# Recognition of a head decoration protein by an antibody Fv

An arginine sits beside a histidine in a loop of the target, a head decoration protein, presenting a positive charge and several hydrogen-bond donors. Strands, helices and other loops complete the site. All structures and binding outcomes described here come from computation, and none has been measured.

Target sequence: MATTFESPVYPSDWLKHEADSYYSRDTAIIASGSGLLVSGTVLAQVSATGKYVPAAATGSDGSQIATAILLTPVDATASDAPAVIVARHAIVSHAGLTYGSTITDATKRAAAHGQLKAAGILVRQGA

Starting Fv: VH: EVTLKESGPALVKPTQTLTLTCTFSGFDRSLAGVNAGWIRQPPGKALEWLANIYSSGYKAYNPSLKNRLTISKDTSKNQVVLTMTNMDPVDTATYYCARILRRALAVWGQGTMVTVSS VL: DIQMTQSPSSLSASVGDRVTITCLASEDIYNALAWYQQKPGKAPKLLIYAASYLESGVPSRFSGSGSGTDYTLTISSLQPEDFATYYCQQYWSRSWTFGGGTKVEIK

Predicted starting complex, target first:
């Protein structure tokens, strides 16, 4: 369910530049069980399903590799939720990003940033 | 488990237009959120990327072939379609479709051989 | 277009050998690099993405490394099923490109 939830974080809080929104953004499915997710949530793609979940620090199913950032807030608590994501060629502010519960320290956040860089998403320290 | 299967003619005459389809099966949704690409390989030669289509509808083409290629989705049939105009014997190749996950070509079809000869 | 130069074009090796294949990009690709294995008559299979991340089900004897323009695939101890052609591919730009391939043959 993707329409009534209002995120306390707006895209302007983290999305600083993108090459072309038509190229940089994808439509995506956020997997059931992911809960309430705000704009700026760092996401990973599950290999078997192609669905997105909040990125985890460890795993083996693809959820351990940060690949996108949630643009539209969603409620994926009880069911899959459609979403728009930033998937490539963007510059984002570190301060506006939200991480899943297992990405708990600066080392894990730096690892996620390296993963996002390979997707074409540059995380910058912003003023 | 998602599988992909290419289909189209095995033989095409020079100057004709080739139409290939990639049918996705084995998952519980349509092509929503699916990114896909087409790749070809002439006999005994390297892989050559042709085109991508993204879930947003964005399309990217090999610049050396872009005037000849069109990629599209037919969501009602769970198909990604490639057309290539003005076929020539040098276009003889195996044509693959693939699903893009984590920006890489993660799942490939088995390929379909297309021969272009008079 | 980003040119991908893969070397060597072919090599001969024995079971148990350490094999190294290199891929040079004409400009920085920011680790947006994949490696594929292809056996005769078969479709390519993804081995590694983002330069160094192993795809699920790929044996740990395969590893990827590198950054910037220089990337390497290593097979730490070659097995009989590893005799194949290997391709690198950049996915940094909108226009994707493959390397020319490296054929790994039994000695």
């Amino acid at each position: 369910m993707a329409t009534t939830f209002e995120s306390p974080v707006y895209p302007s809080d983290w999305l600083k530049h993108e090459a072309d929104s038509y190229y940089s953004r994808d439509t995506a499915i956020i997997a059931s069980g992911s809960g309430l997710l705000v704009s700026g949530t760092v996401l990973a793609q599950v290999s078997a399903t192609g669905k997105y979940v909040p990125a985890a620090a460890t795993g083996s199913d693809g959820s351990q590799i940060a690949t996108a950032i949630l643009l539209t807030p969603v409620d994926a608590t009880a069911s899959d939720a459609p979403a728009v994501i930033v998937a490539r060629h963007a510059i984002v502010s570190h301060a506006g990003l939200t991480y899943g519960s297992t990405i708990t320290d600066a080392t894990k956040r730096a690892a996620a940033h390296g993963q996002l860089k390979a997707a074409g998403i540059l995380v910058r320290q912003g003023a | 488990e998602v599988t992909l299967k290419e289909s189209g003619p095995a033989l095409v005459k020079p100057t004709q237009t080739l139409t290939l389809t990639c049918t996705f099966s084995g998952f519980d949704r349509s092509l929503a959120g699916v990114n896909a690409g087409w790749i070809r390989q002439p006999p005994g030669k390297a892989l050559e990327w042709l085109a991508n289509i993204y879930s947003s509808g964005y399309k990217a083409y090999n610049p050396s072939l872009k005037n000849r290629l069109t990629i599209s989705k037919d969501t009602s049939k769970n198909q990604v379609v490639l057309t290539m105009t003005n076929m020539d014997p040098v276009d003889t190749a195996t044509y693959y479709c693939a699903r893009i996950l984590r920006r890489a070509l993660a799942v490939w079809g088995q390929g379909t051989m297309v021969t272009v000869s008079s | 277009d980003i040119q991908m130069t893969q070397s060597p074009s072919s090599l001969s090796a024995s079971v148990g050998d350490r094999v190294t294949i290199t891929c040079l990009a004409s400009e920085d690709i920011y680790n947006a690099l994949a490696w594929y294995q292809q056996k005769p008559g078969k479709a390519p299979k993804l081995l590694i993405y983002a330069a160094s991340y192993l795809e699920s089900g790929v044996p740990s004897r395969f590893s990827g490394s590198g950054s910037g323009t220089d990337y390497t695939l290593t097979i730490s101890s070659l097995q009989p099923e590893d005799f194949a052609t290997y391709y690198c591919q950049q996915y940094w730009s909108r226009s994707w490109t493959f390397g020319g391939g490296t054929k790994v043959e039994i000695k």

Binder residues are marked HC (heavy chain) or LC (light chain) and numbered sequentially along each chain, not by an antibody scheme. Each design is made from and compared with the baseline, the best design so far.

## 1. Asparagine in place of HC Arg103

After asparagine replaces HC Arg103, the predicted affinity is higher. In CDR-H3, the arginine lies against target Ala119 and hydrogen-bonds to its backbone, but also presses on target Arg88, bringing like charges together. Neutral asparagine instead hydrogen-bonds to Arg88 and the backbone of target Ala87, probably trading repulsion for a polar match. This design becomes the baseline.

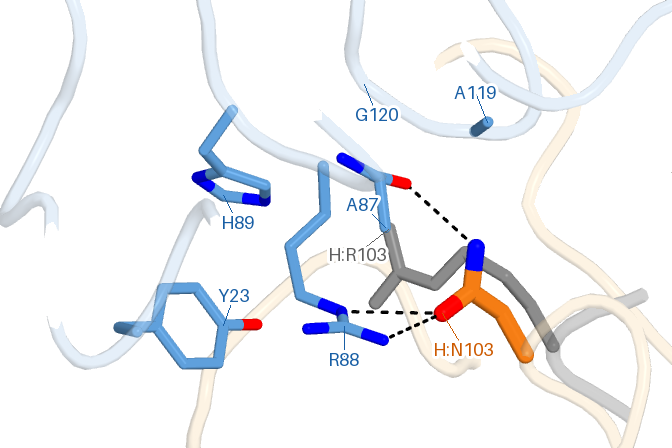
Asparagine (new, orange) in place of HC Arg103 (old, gray), with target residues in blue, including Ala87, Arg88 and Ala119. Here and below, any dashes link polar atoms that lie close in one sampled model; the text goes by what most predictions agree on, which may be fewer bonds.

## 2. Tyrosine in place of HC Arg29

Tyrosine in place of HC Arg29 is predicted to be binding-neutral. The CDR-H1 arginine hydrogen-bonds to the target's Thr49 backbone and rests on its Lys51, whereas tyrosine only grazes Thr49. A new contact between HC Arg102 and target Ile65 may offset these losses. The baseline stands.

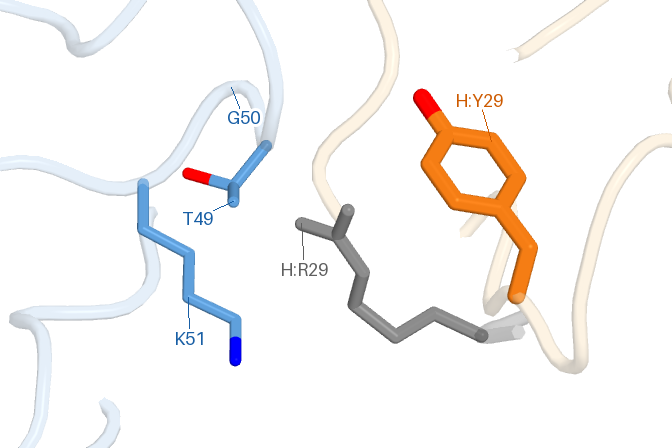
Tyrosine in place of HC Arg29, with target Thr49, Gly50 and Lys51.

## 3. Glutamine in place of HC Ala32, isoleucine in place of LC Tyr30

The modelled interface with glutamine in place of HC Ala32 and isoleucine in place of LC Tyr30 is likely as good as the baseline's. Alanine skims target Thr27, while the longer glutamine reaches target Ile29. In CDR-L1, isoleucine meets target Lys117 as tyrosine does. Neither change is kept.

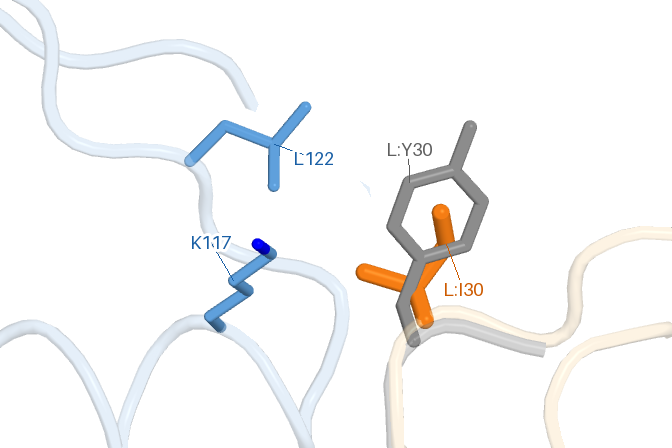
Isoleucine in place of LC Tyr30, with target Lys117 and Leu122.

## 4. Aspartate in place of HC Asn103, phenylalanine in place of LC Trp92

With aspartate in place of HC Asn103 and phenylalanine in place of LC Trp92, the computed affinity falls sharply. In the baseline, asparagine bonds to target Ala87 and Arg88, while the CDR-L3 tryptophan covers target His89 and Gly120 and hydrogen-bonds to His89 through its backbone. The variant cannot be placed reliably on the target, so contacts offer no explanation, and neither change can be blamed alone. Both are dropped.

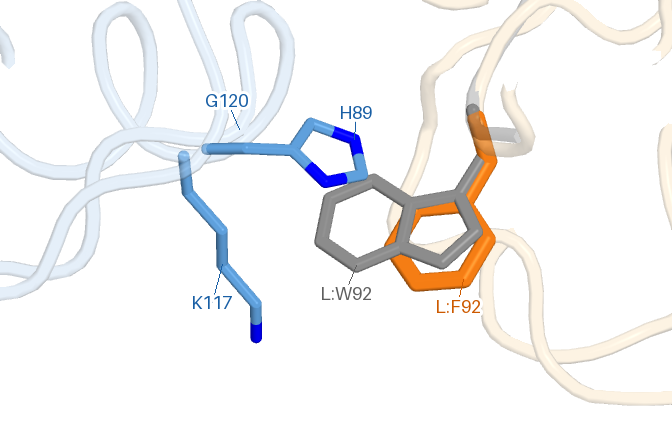
Phenylalanine in place of LC Trp92, laid onto the baseline pose, with target His89, Lys117 and Gly120.

## 5. Glycine in place of LC Tyr30

What glycine in place of LC Tyr30 produces in the model is essentially unaltered binding. The ring's packing against target Lys117 gives way to faint contact with that residue and target Ala118, so the ring appears to contribute little. The baseline is unchanged.

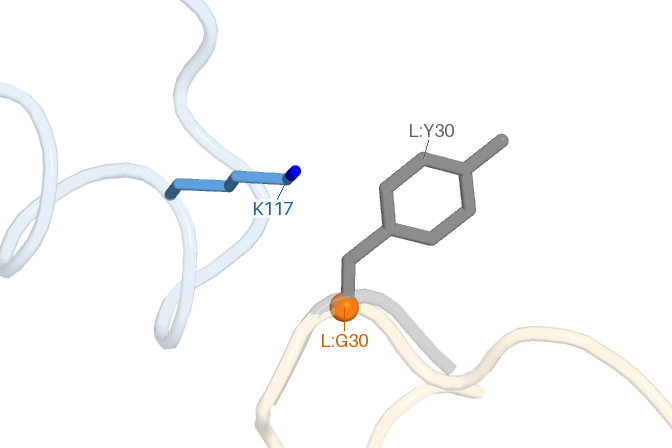
Glycine in place of LC Tyr30, with target Lys117.

## 6. Glycine in place of HC Leu101, valine in place of LC Ala50

The variant with glycine in place of HC Leu101 and valine in place of LC Ala50 is predicted to bind far worse. The CDR-H3 leucine lies against target Gln45, which glycine scarcely reaches. In CDR-L2, valine presses on target Ala118, which alanine only brushes. Lost packing, a looser loop or crowding could each be responsible, and the pair is discarded.

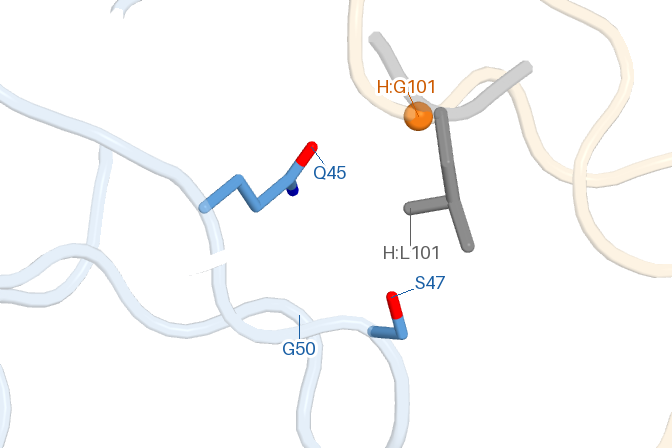
Glycine in place of HC Leu101, with target Gln45, Ser47 and Gly50.

## 7. Tyrosine in place of HC Gly33, asparagine in place of LC Tyr30

After tyrosine replaces HC Gly33 and asparagine replaces LC Tyr30, the expected affinity is higher. Glycine hardly meets the target's Thr27, but the new CDR-H1 ring spreads across its Thr27, Ala28, Ile29 and Pro82. Asparagine keeps the contact with target Lys117. Elsewhere, HC Arg29 loses its bond to target Thr49, and LC Trp92 its packing against target His89. Covering the largely nonpolar strand surface plausibly explains the gain, although neither change is tested alone. Both enter the baseline.

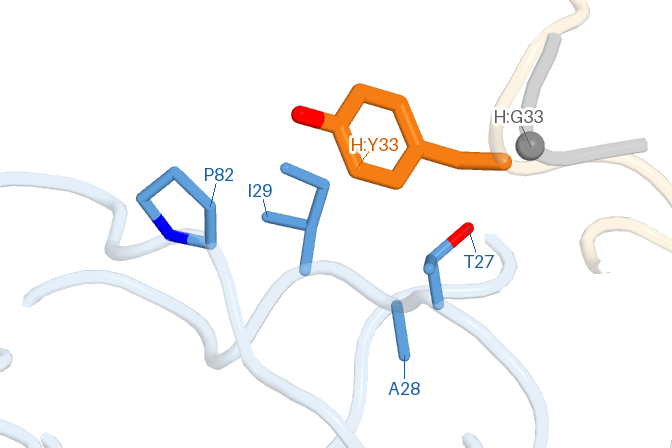
Tyrosine in place of HC Gly33, with target Thr27, Ala28, Ile29 and Pro82.

## 8. Serine in place of LC Arg94

Serine in place of LC Arg94 is computed to be binding-neutral. Either side chain at this CDR-L3 position rests against target Tyr23, suggesting that length and charge are dispensable. HC Arg29 regains its bond to target Thr49 but also lies against the like-charged target Lys51. The change is not kept.

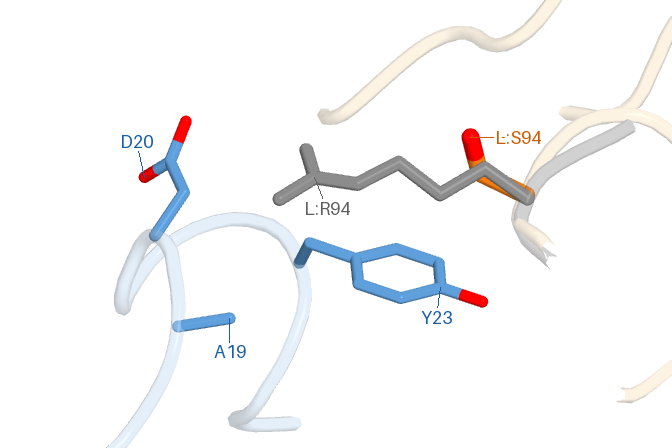
Serine in place of LC Arg94, with target Ala19, Asp20 and Tyr23.

## 9. Arginine in place of LC Ser56

The predicted interface with arginine in place of LC Ser56 is likely on a par with the baseline's. Serine just reaches target Ser60, and arginine adds only a glancing contact with target Ala48, as suits a position at the rim. The baseline keeps serine.

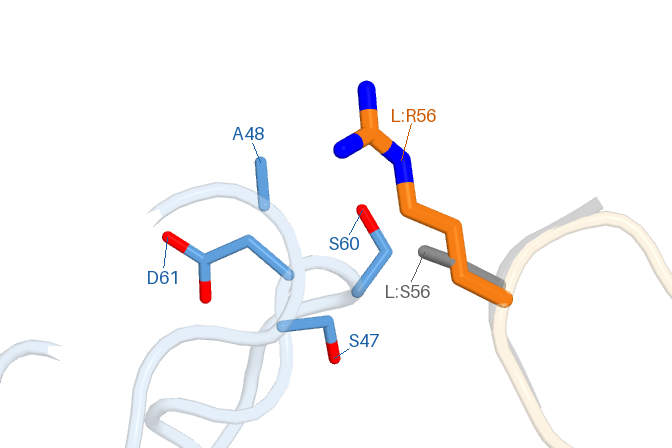
Arginine in place of LC Ser56, with target Ser47, Ala48, Ser60 and Asp61.

## 10. Glutamate in place of LC Ala50

With glutamate in place of LC Ala50, the predicted affinity falls steeply. Alanine sits lightly beside target Ala118, and the variant yields no dependable bound structure from which to read new contacts. A larger, charged side chain may be hard to accommodate by that nonpolar residue. Alanine stays.

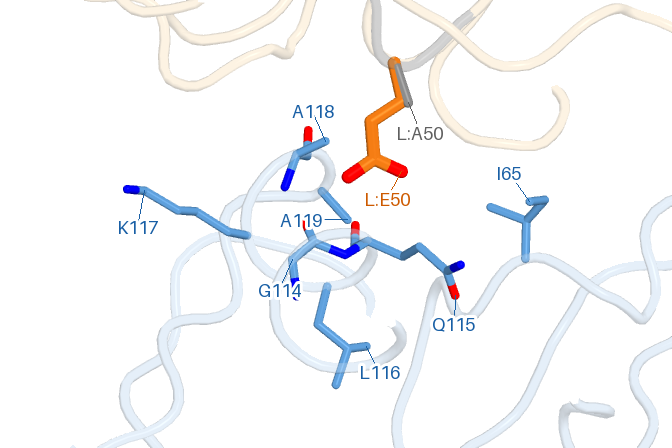
Glutamate in place of LC Ala50, laid onto the baseline pose, with target residues including Ile65, Gln115 and Ala118.

## 11. Histidine in place of HC Tyr33

What histidine in place of HC Tyr33 produces is much the same predicted binding. The smaller ring still covers target Thr27, Ala28 and Ile29, giving up Pro82 but adding a hydrogen bond to Thr27. Either flat ring seems to suit this surface, and the baseline retains tyrosine.

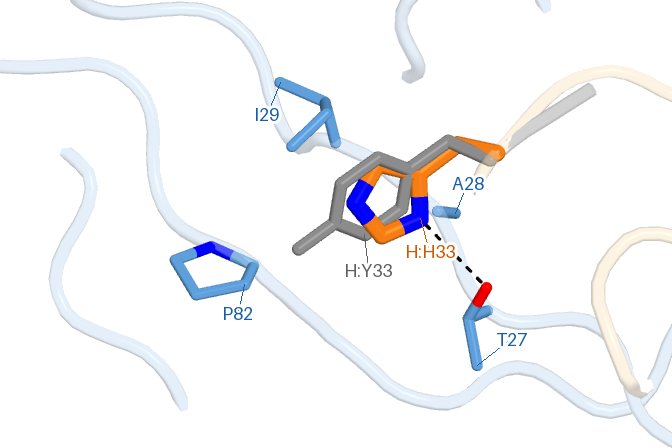
Histidine in place of HC Tyr33, with target Thr27, Ala28, Ile29 and Pro82.

## 12. Glycine in place of HC Arg29, tryptophan in place of LC Tyr53

The variant with glycine in place of HC Arg29 and tryptophan in place of LC Tyr53 is expected to bind about as well as the baseline. Glycine gives up the arginine's packing against target Ile29 and its salt bridge to target Asp80. Tryptophan, like tyrosine, covers target Ile65 and Gln115, and LC Trp92 again lies against target His89. The changes may be individually neutral or may cancel, and neither is kept.

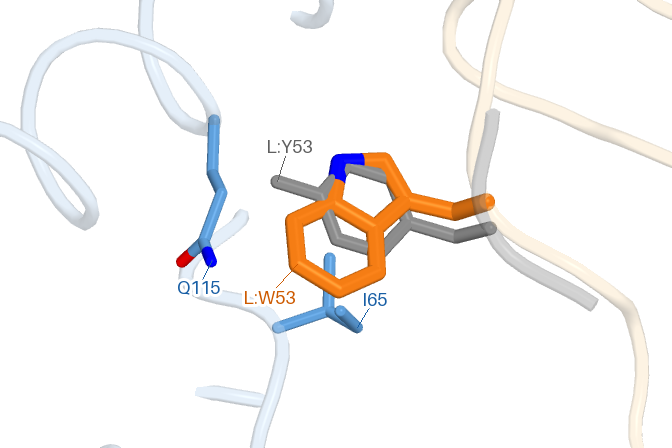
Tryptophan in place of LC Tyr53, with target Ile65 and Gln115.

## 13. Isoleucine in place of HC Ser55

After isoleucine replaces HC Ser55, the modelled affinity is lower. The CDR-H2 serine sits against target Thr27 and hydrogen-bonds to its backbone. Isoleucine contacts target Asp26 and Thr27 without that bond, and HC Tyr33 loses contact with target Pro82. Nonpolar bulk seems a poor substitute for a small hydroxyl beside this strand, and serine stays.

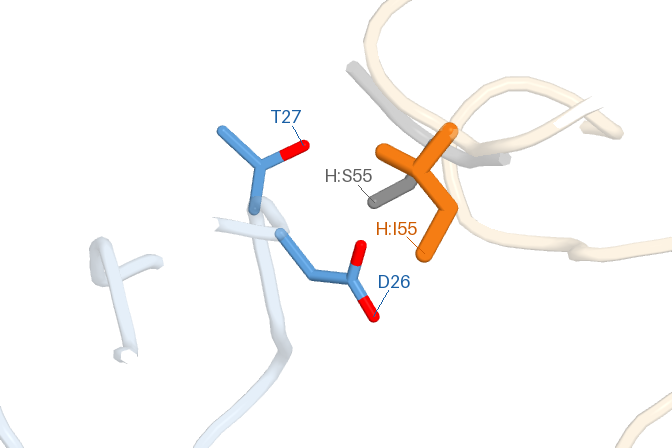
Isoleucine in place of HC Ser55, with target Asp26 and Thr27.

## 14. Phenylalanine in place of LC Arg94

Phenylalanine in place of LC Arg94 is a predicted loss for binding. Both residues lie against target Tyr23, so the contacts do not explain the result. Since serine is tolerated, a bulky hydrophobic ring is a likelier cause than the missing charge. The change is dropped.

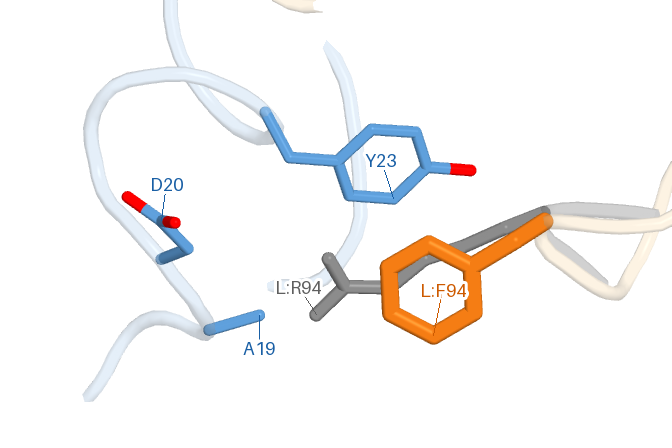
Phenylalanine in place of LC Arg94, with target Ala19, Asp20 and Tyr23.

## 15. Tyrosine in place of HC Arg29

The computed interface with tyrosine in place of HC Arg29 is likely better than the baseline's. Tyrosine forfeits the salt bridge to target Asp80 but keeps contact with target Ile29, extends over Thr49 and Lys51, and hydrogen-bonds to the Thr49 backbone. HC Gly57 and HC Arg102 gain hydrogen bonds to target Tyr22 and Gln45 respectively, and HC Leu101 reaches target Ser47. The same change is neutral in design 2, so HC Tyr33, added since, may help position the ring. The change is kept.

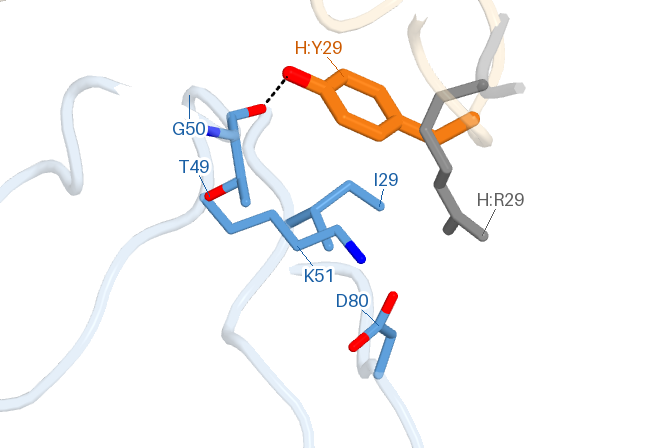
Tyrosine in place of HC Arg29, with target Ile29, Thr49, Lys51 and Asp80.

## What the target asks of a binder

Design 15 is the best overall and is predicted to bind far better than the start, with a confidently modelled interface. It carries HC Tyr29, HC Tyr33, HC Asn103 and LC Asn30.

Final Fv: VH: EVTLKESGPALVKPTQTLTLTCTFSGFDYSLAYVNAGWIRQPPGKALEWLANIYSSGYKAYNPSLKNRLTISKDTSKNQVVLTMTNMDPVDTATYYCARILRNALAVWGQGTMVTVSS VL: DIQMTQSPSSLSASVGDRVTITCLASEDINNALAWYQQKPGKAPKLLIYAASYLESGVPSRFSGSGSGTDYTLTISSLQPEDFATYYCQQYWSRSWTFGGGTKVEIK

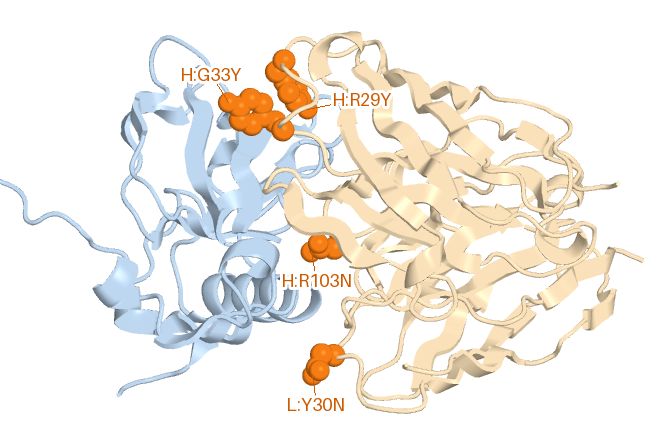
The final complex, with the target pale blue, the binder pale orange and side chains that differ from the start as orange spheres.

The predictions favor a neutral hydrogen-bonding residue at HC 103, facing target Arg88. Along target Thr27 to Ile29, they favor a small hydroxyl at HC 55 and tyrosine or histidine at HC 33. Tyrosine at HC 29 helps in the background containing HC Tyr33 and LC Asn30.

HC Leu101 and HC Arg102 hold target Gln45 and Ser47, while aromatic residues cover much of the remainder: HC Tyr54 and HC Tyr58 at target Tyr23, LC Tyr49 and LC Tyr53 at target Ile65, and LC Trp92 at target His89. HC Leu101 and LC Trp92 are best retained, although that evidence comes from paired changes. LC 30 and LC 56 appear tolerant.

The predictions favor keeping alanine at LC 50 and avoiding arginine at HC 103, branched nonpolar bulk at HC 55 and phenylalanine at LC 94.